Interviewer: The target is a bHLH transcription factor ACT-like domain-containing protein from the plant Miscanthus lutarioriparius, possibly just one domain of it.

Target sequence: MQVTVETLGVQGSFLVNVFSDKSCPGLLVSVLEAFDELGLSVLQATASCADSFRLEAVGGENVADNVDEHVVKQAVLQAVRNCSESGSEQDEE

Starting nanobody, numbered sequentially along the chain: DVQLQASGGGSVQAGGSLRLSCVASQNISLFSSIGWYRQVPGSQRERVALIIRRFIVYAGSVEGRFTISRDNAKNSIYLQMNNLKPEDSAVYYCRAGSDGDYWGQGTQVTVSS

Computed backbone of the complex, before any changes:
Amino acid sequence: MQVTVETLGVQGSFLVNVFSDKSCPGLLVSVLEAFDELGLSVLQATASCADSFRLEAVGGENVADNVDEHVVKQAVLQAVRNCSESGSEQDEE
Amino acid sequence: DVQLQASGGGSVQAGGSLRLSCVASQNISLFSSIGWYRQVPGSQRERVALIIRRFIVYAGSVEGRFTISRDNAKNSIYLQMNNLKPEDSAVYYCRAGSDGDYWGQGTQVTVSS
Repeated sequence: MQVTVETLGVQGSFLVNVFSDKSCPGLLVSVLEAFDELGLSVLQATASCADSFRLEAVGGENVADNVDEHVVKQAVLQAVRNCSESGSEQDEE
Repeated sequence: DVQLQASGGGSVQAGGSLRLSCVASQNISLFSSIGWYRQVPGSQRERVALIIRRFIVYAGSVEGRFTISRDNAKNSIYLQMNNLKPEDSAVYYCRAGSDGDYWGQGTQVTVSS
């Protein structure tokens, strides 16, 4: 499981790459939902979902000042981990 | 208008623990973002811990030692600080909101070696 996040330009757009050697149902949706919860608009996305999962996405525009590369990376990592545990959703919140 | 009152700071020796509390005048469940920041005089305020929606994020320097939590019934935000180091000495501020948002007055934490 690998997640990388890079800042693009000065406006705080982010290039997000996700790779998992295990694909799971709804993994793409989980990552895109994380973008939405962070207030990031998805500007581009390319995904490959077979035996493994790869996503390259660009998200940004009007990003809140409390969202940076570290926040985006941690949110995406948490989203991916939760998907891997998809059959075990529980009220931890 | 939301008011936040931070408390729980103090002096402690390195390796010690403190628990910070922040009480809000309004229901904190209304905010998608809550967090703790800290500032040393002459430096920029830095993010220590953040809850944003379902995600929890820590500064690398405190990960594994600090834990942020919330209690919506008590309108309170907490920061449990364990294994404190002198470099953790700062004024700690709680924050609610994502866009301009509300800040507490701050509570001083001093860690002596």

Designer: Every structure and every statement about binding here comes from computation, not measurement.

Interviewer: The first replacement is I52Q, in the binder's CDR2, where isoleucine rests against the target's L38. What happens?

Designer: The design ranks far lower, and no reliable binding arrangement emerges. A polar amide is probably a poor partner for that hydrophobic leucine.

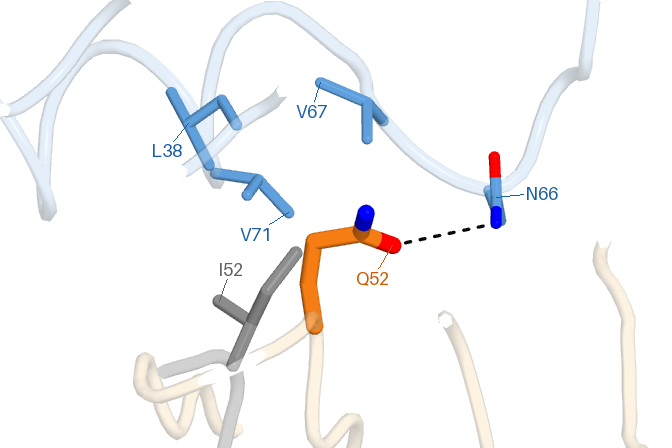
I52Q near the target's L38, N66, V67 and V71, with the old side chain gray, the new one orange and target residues blue. The close-ups each come from a single predicted structure, whose polar contacts are dashed; some don't hold up in repeat predictions, and the text doesn't count them.

Interviewer: What about S98G, at a CDR3 serine with no consistent target contact?

Designer: Predicted affinity is essentially unchanged. Glycine makes no lasting contact either, so the serine seems dispensable. The binder's D101 is no longer near the target's similarly charged D65, without evident benefit. The starting design remains the running best.

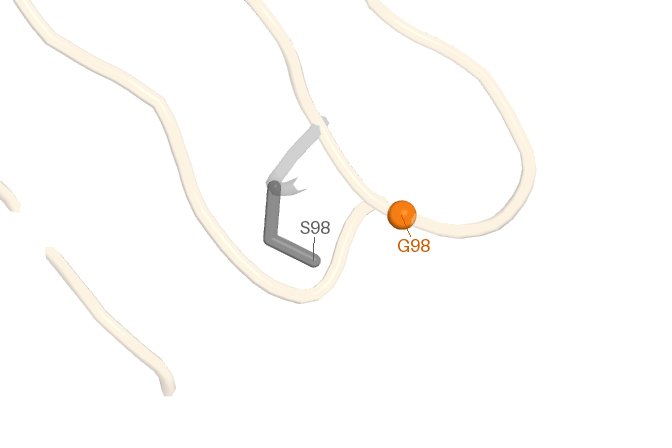
S98G, with the old binder laid onto the new pose and no target residue close enough to draw.

Interviewer: In CDR2, V57 lies against the target's V71 and Q74. How does V57L fare?

Designer: It is strongly disfavored by the calculation, which cannot place the binder with confidence. Leucine is also hydrophobic but reaches farther, perhaps too far for a snug spot against this helix.

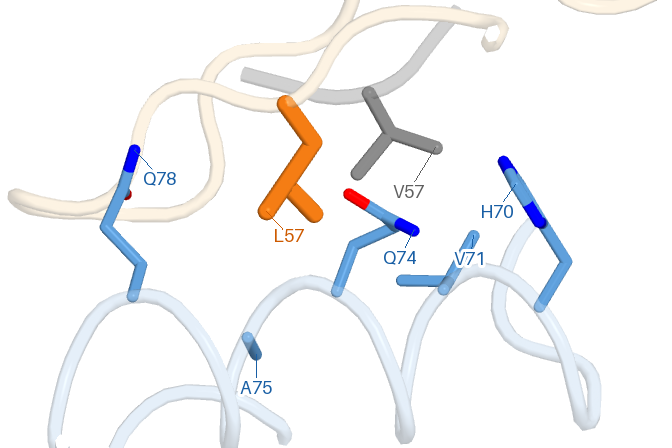
V57L beside the target's H70, V71, Q74, A75 and Q78.

Interviewer: And D99W? That CDR3 aspartate has no regular partner on the target.

Designer: Predicted affinity decreases sharply, and the binding geometry becomes uncertain. The contacts don't explain this, though the bulky ring might disturb the loop.

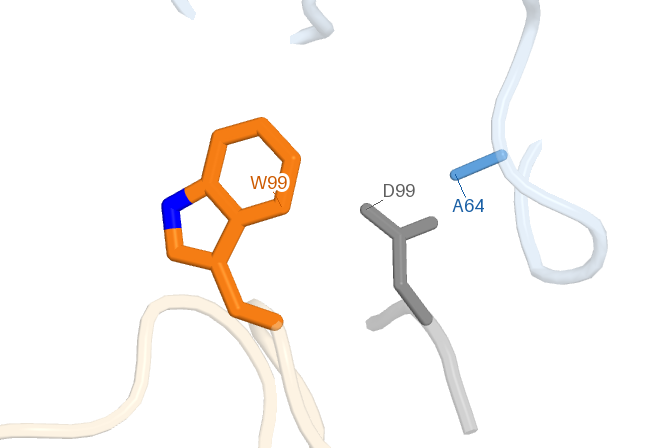
D99W laid onto the earlier design's pose, near the target's A64.

Interviewer: S32F changes a CDR1 serine that also lacks a consistent contact. What is the result?

Designer: This design is expected to be a much stronger binder and becomes the running best. F32 nestles against the target's L38, A64 and V67, probably covering a hydrophobic patch that serine left open. The binder's I52 gains contact with the target's V71 as L50 loses it, and the binder's F55 now reaches L38.

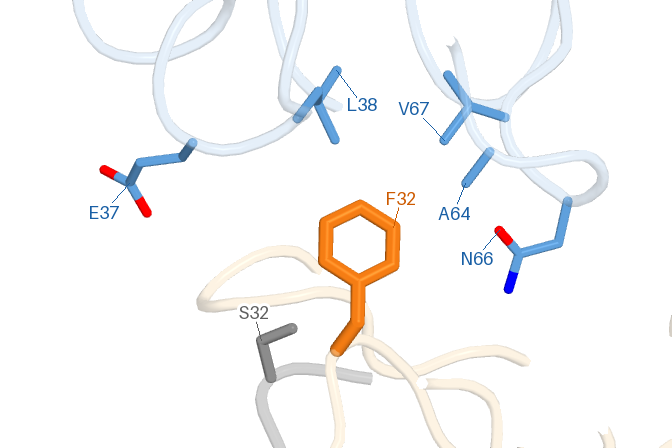
S32F among the target's E37, L38, A64, N66 and V67.

Interviewer: With F32 in place, I52 touches the target's L38 and V71. What does I52S do?

Designer: It ranks far below the running best, with no dependable model of the complex. Serine is small and polar, so like glutamine it probably cannot replace isoleucine's hydrophobic fit.

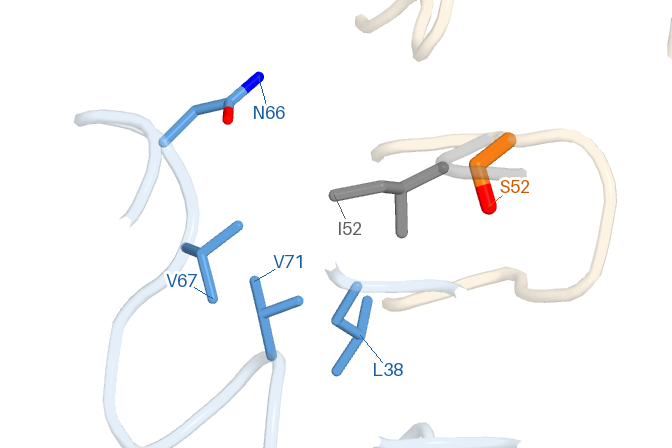
I52S laid onto the earlier design's pose, near the target's L38, N66, V67 and V71.

Interviewer: I56, in CDR2, hydrogen-bonds through its backbone to the target's Q78. How about I56T?

Designer: The ranking hardly moves. Threonine keeps the bond, which presumably depends little on the side chain. The running best retains isoleucine.

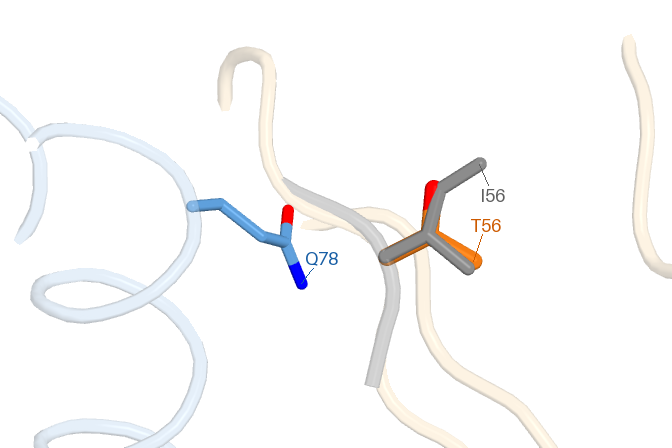
I56T beside the target's Q78.

Interviewer: Nearby, the backbone of Y58 hydrogen-bonds to the target's H70. What comes of Y58I?

Designer: The calculation has no real preference, so tyrosine stays. The backbone bond persists, suggesting that the ring adds little.

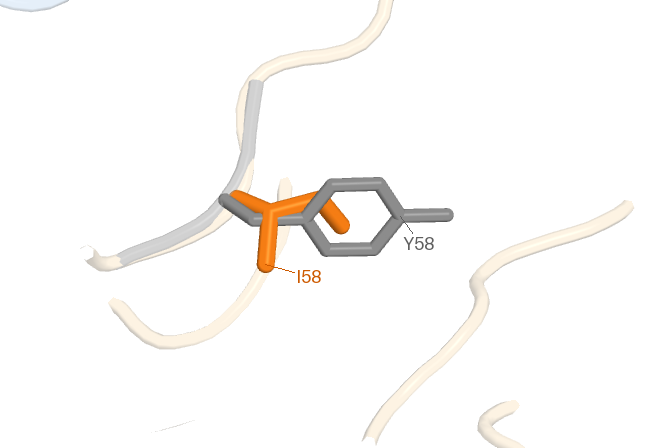
Y58I, with no target residue close enough to draw.

Interviewer: F55, in CDR2, sits against the target's A34, E37, L38, A75 and Q78. What about F55Y?

Designer: Predicted affinity stays about level, and F55 is retained. Tyrosine keeps those contacts except L38, while the binder's R54 gains a salt bridge to the target's E33. The shared aromatic ring probably does most of the work.

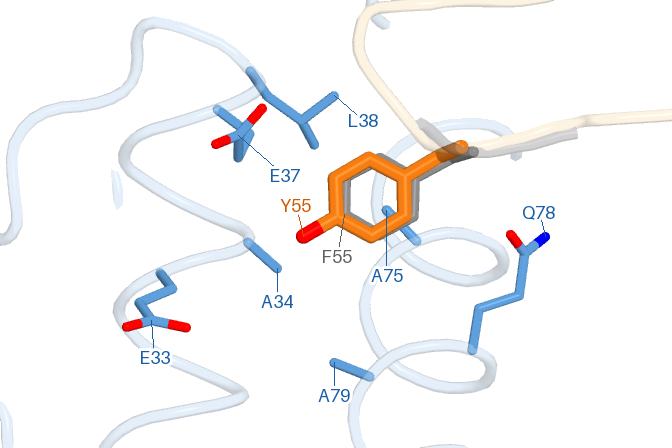
F55Y among the target's E33, A34, E37, L38, A75, Q78 and A79.

Interviewer: S33N replaces the CDR1 serine that hydrogen-bonds to the target's N66. How does it rank?

Designer: Much lower. Asparagine only grazes N66, and three hydrophobic contacts disappear: the binder's F32, I52 and F55 lose the target's V67, V71 and L38, respectively. The larger side chain may push the surrounding interface out of alignment.

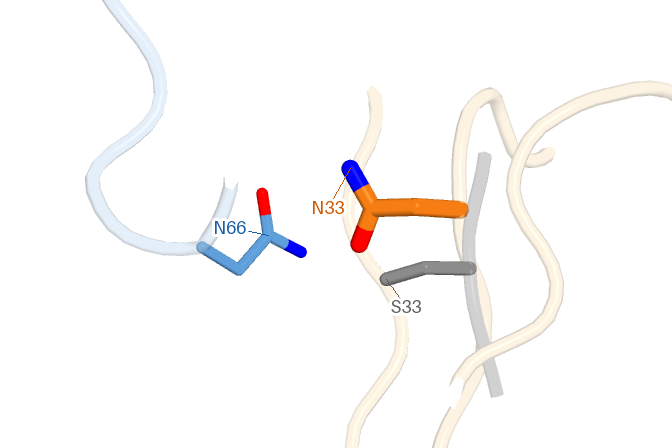
S33N beside the target's N66.

Interviewer: In CDR3, R95 forms a salt bridge with the target's D65. What follows from R95Y?

Designer: The design is expected to be a weaker binder. Tyrosine merely brushes the target's N66, and losing the charge pair is the likely cost. The binder's L50 gains contact with N66 and its D101 is no longer near D65, but its V57 loses the target's Q74.

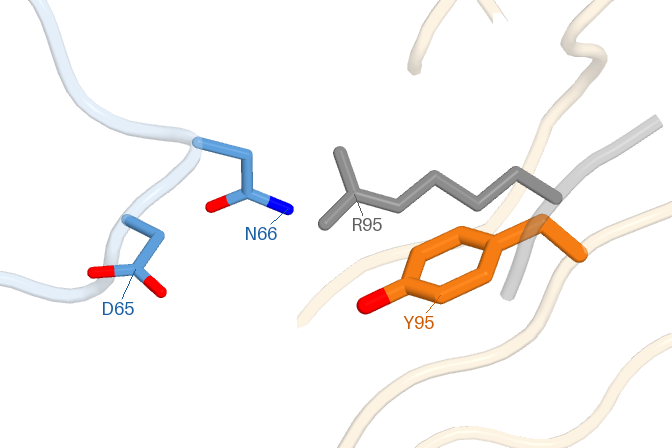
R95Y near the target's D65 and N66.

Interviewer: What about I52F, again at the isoleucine touching the target's L38 and V71?

Designer: Predicted affinity decreases steeply, and no convincing complex forms in the model. Phenylalanine is hydrophobic but may be too bulky. Taken with glutamine and serine, this suggests the site needs isoleucine's shape as well as its nonpolar character.

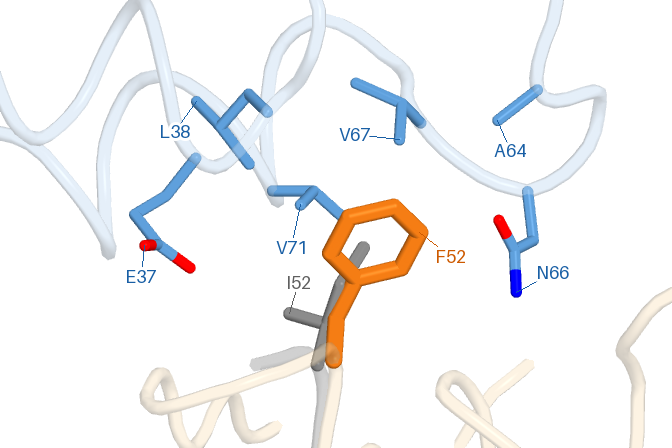
I52F among the target's E37, L38, A64, N66, V67 and V71.

Interviewer: G97D changes a CDR3 glycine with no lasting target contact. How does that go?

Designer: It is favored by the calculation and becomes the running best, alongside F32. The contacts don't account for this: D97 lies near the target's D65, where like charges should repel. Replacing flexible glycine might steady the loop, but that is conjecture.

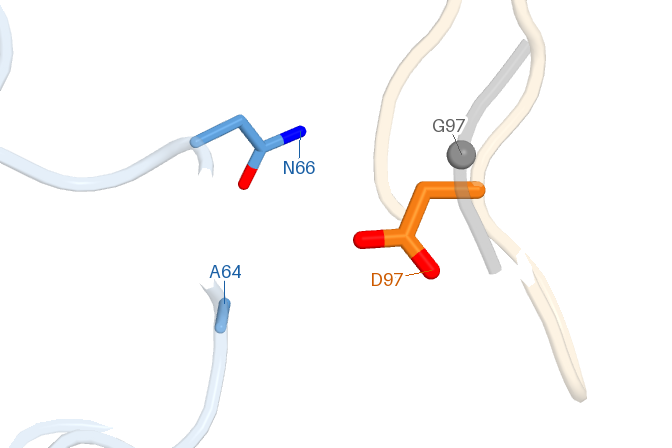
G97D near the target's A64 and N66.

Interviewer: And D99S, at the aspartate that still has no regular partner?

Designer: It ranks about the same, so D99 stays. Serine finds no partner either. The charge seems unnecessary, and the tryptophan result may reflect bulk instead.

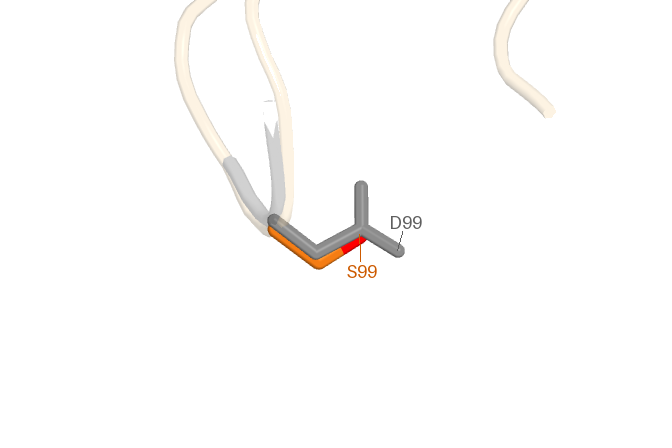
D99S, with no target residue close enough to draw.

Interviewer: R54, in CDR2, lies along the target's E37 and forms a salt bridge with it. What does R54E give?

Designer: A large decrease in predicted affinity. Glutamate loses both interactions and only skims the target's Q78. Reversing the charge probably turns attraction to E37 into repulsion.

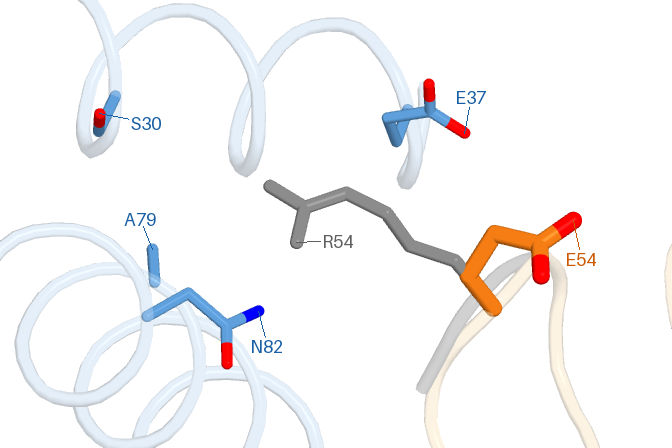
R54E near the target's S30, E37, A79 and N82.

Interviewer: D101, in CDR3, sits near the target's equally negative D65. How does D101E compare?

Designer: The two are roughly tied in the calculation, and aspartate is kept. Glutamate leaves the same charge near D65, so presumably little changes.

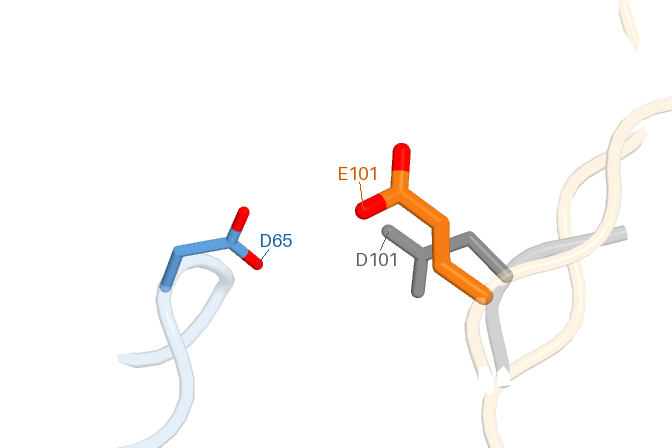
D101E beside the target's D65.

Interviewer: What about F55L, replacing the ring that meets the target's A34, E37, L38, A75 and Q78?

Designer: It is heavily disfavored by the calculation, leaving the binder's placement unresolved. Since tyrosine is tolerated, this site probably needs a broad aromatic ring that leucine cannot supply.

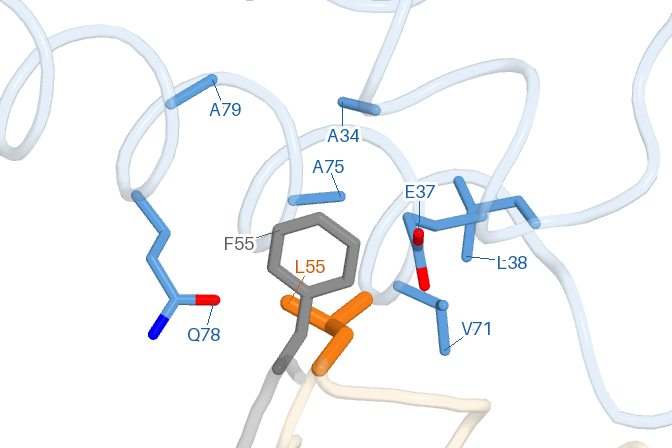
F55L among the target's A34, E37, L38, V71, A75, Q78 and A79.

Interviewer: Which design comes out best overall?

Designer: The one carrying S32F and G97D. It ranks far above the start, with a confidently predicted interface.

Its sequence is: DVQLQASGGGSVQAGGSLRLSCVASQNISLFFSIGWYRQVPGSQRERVALIIRRFIVYAGSVEGRFTISRDNAKNSIYLQMNNLKPEDSAVYYCRADSDGDYWGQGTQVTVSS

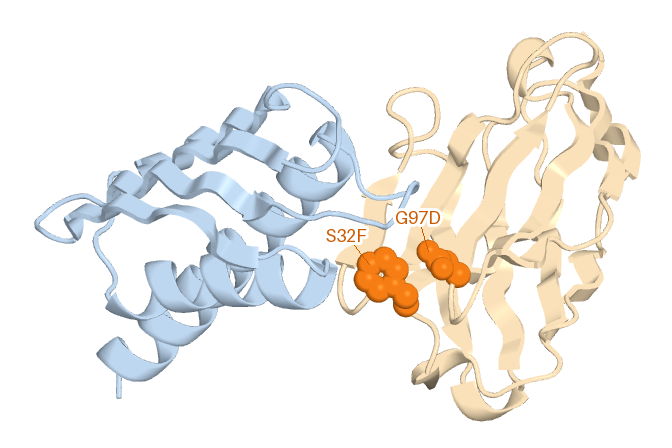
The whole final complex, with the target pale blue, the binder pale orange and the side chains that differ from the start as orange spheres.

Interviewer: So what does this target want from a binder?

Designer: The predictions favor closely fitted hydrophobic side chains around the target's L38, V67 and V71 and the neighboring helix surfaces. On the binder, that means phenylalanine at 32, isoleucine at 52, an aromatic ring at 55 and valine at 57.

They also favor positive charges facing the target's acidic residues, R54 toward E37 and R95 toward D65, and a small hydrogen-bonding serine at 33 toward N66. The binder's framework R47 pairs with the target's D68, and its R53 touches E37, though neither is varied here. Aspartate is preferred to glycine at binder position 97 for unclear reasons, while 56 and 58, which bond through their backbones, tolerate the replacements tried.

The calculation advises against polar or oversized residues at 52, leucine at 55 or 57, asparagine at 33, tryptophan at 99, and giving up the positive charge at 54 or 95.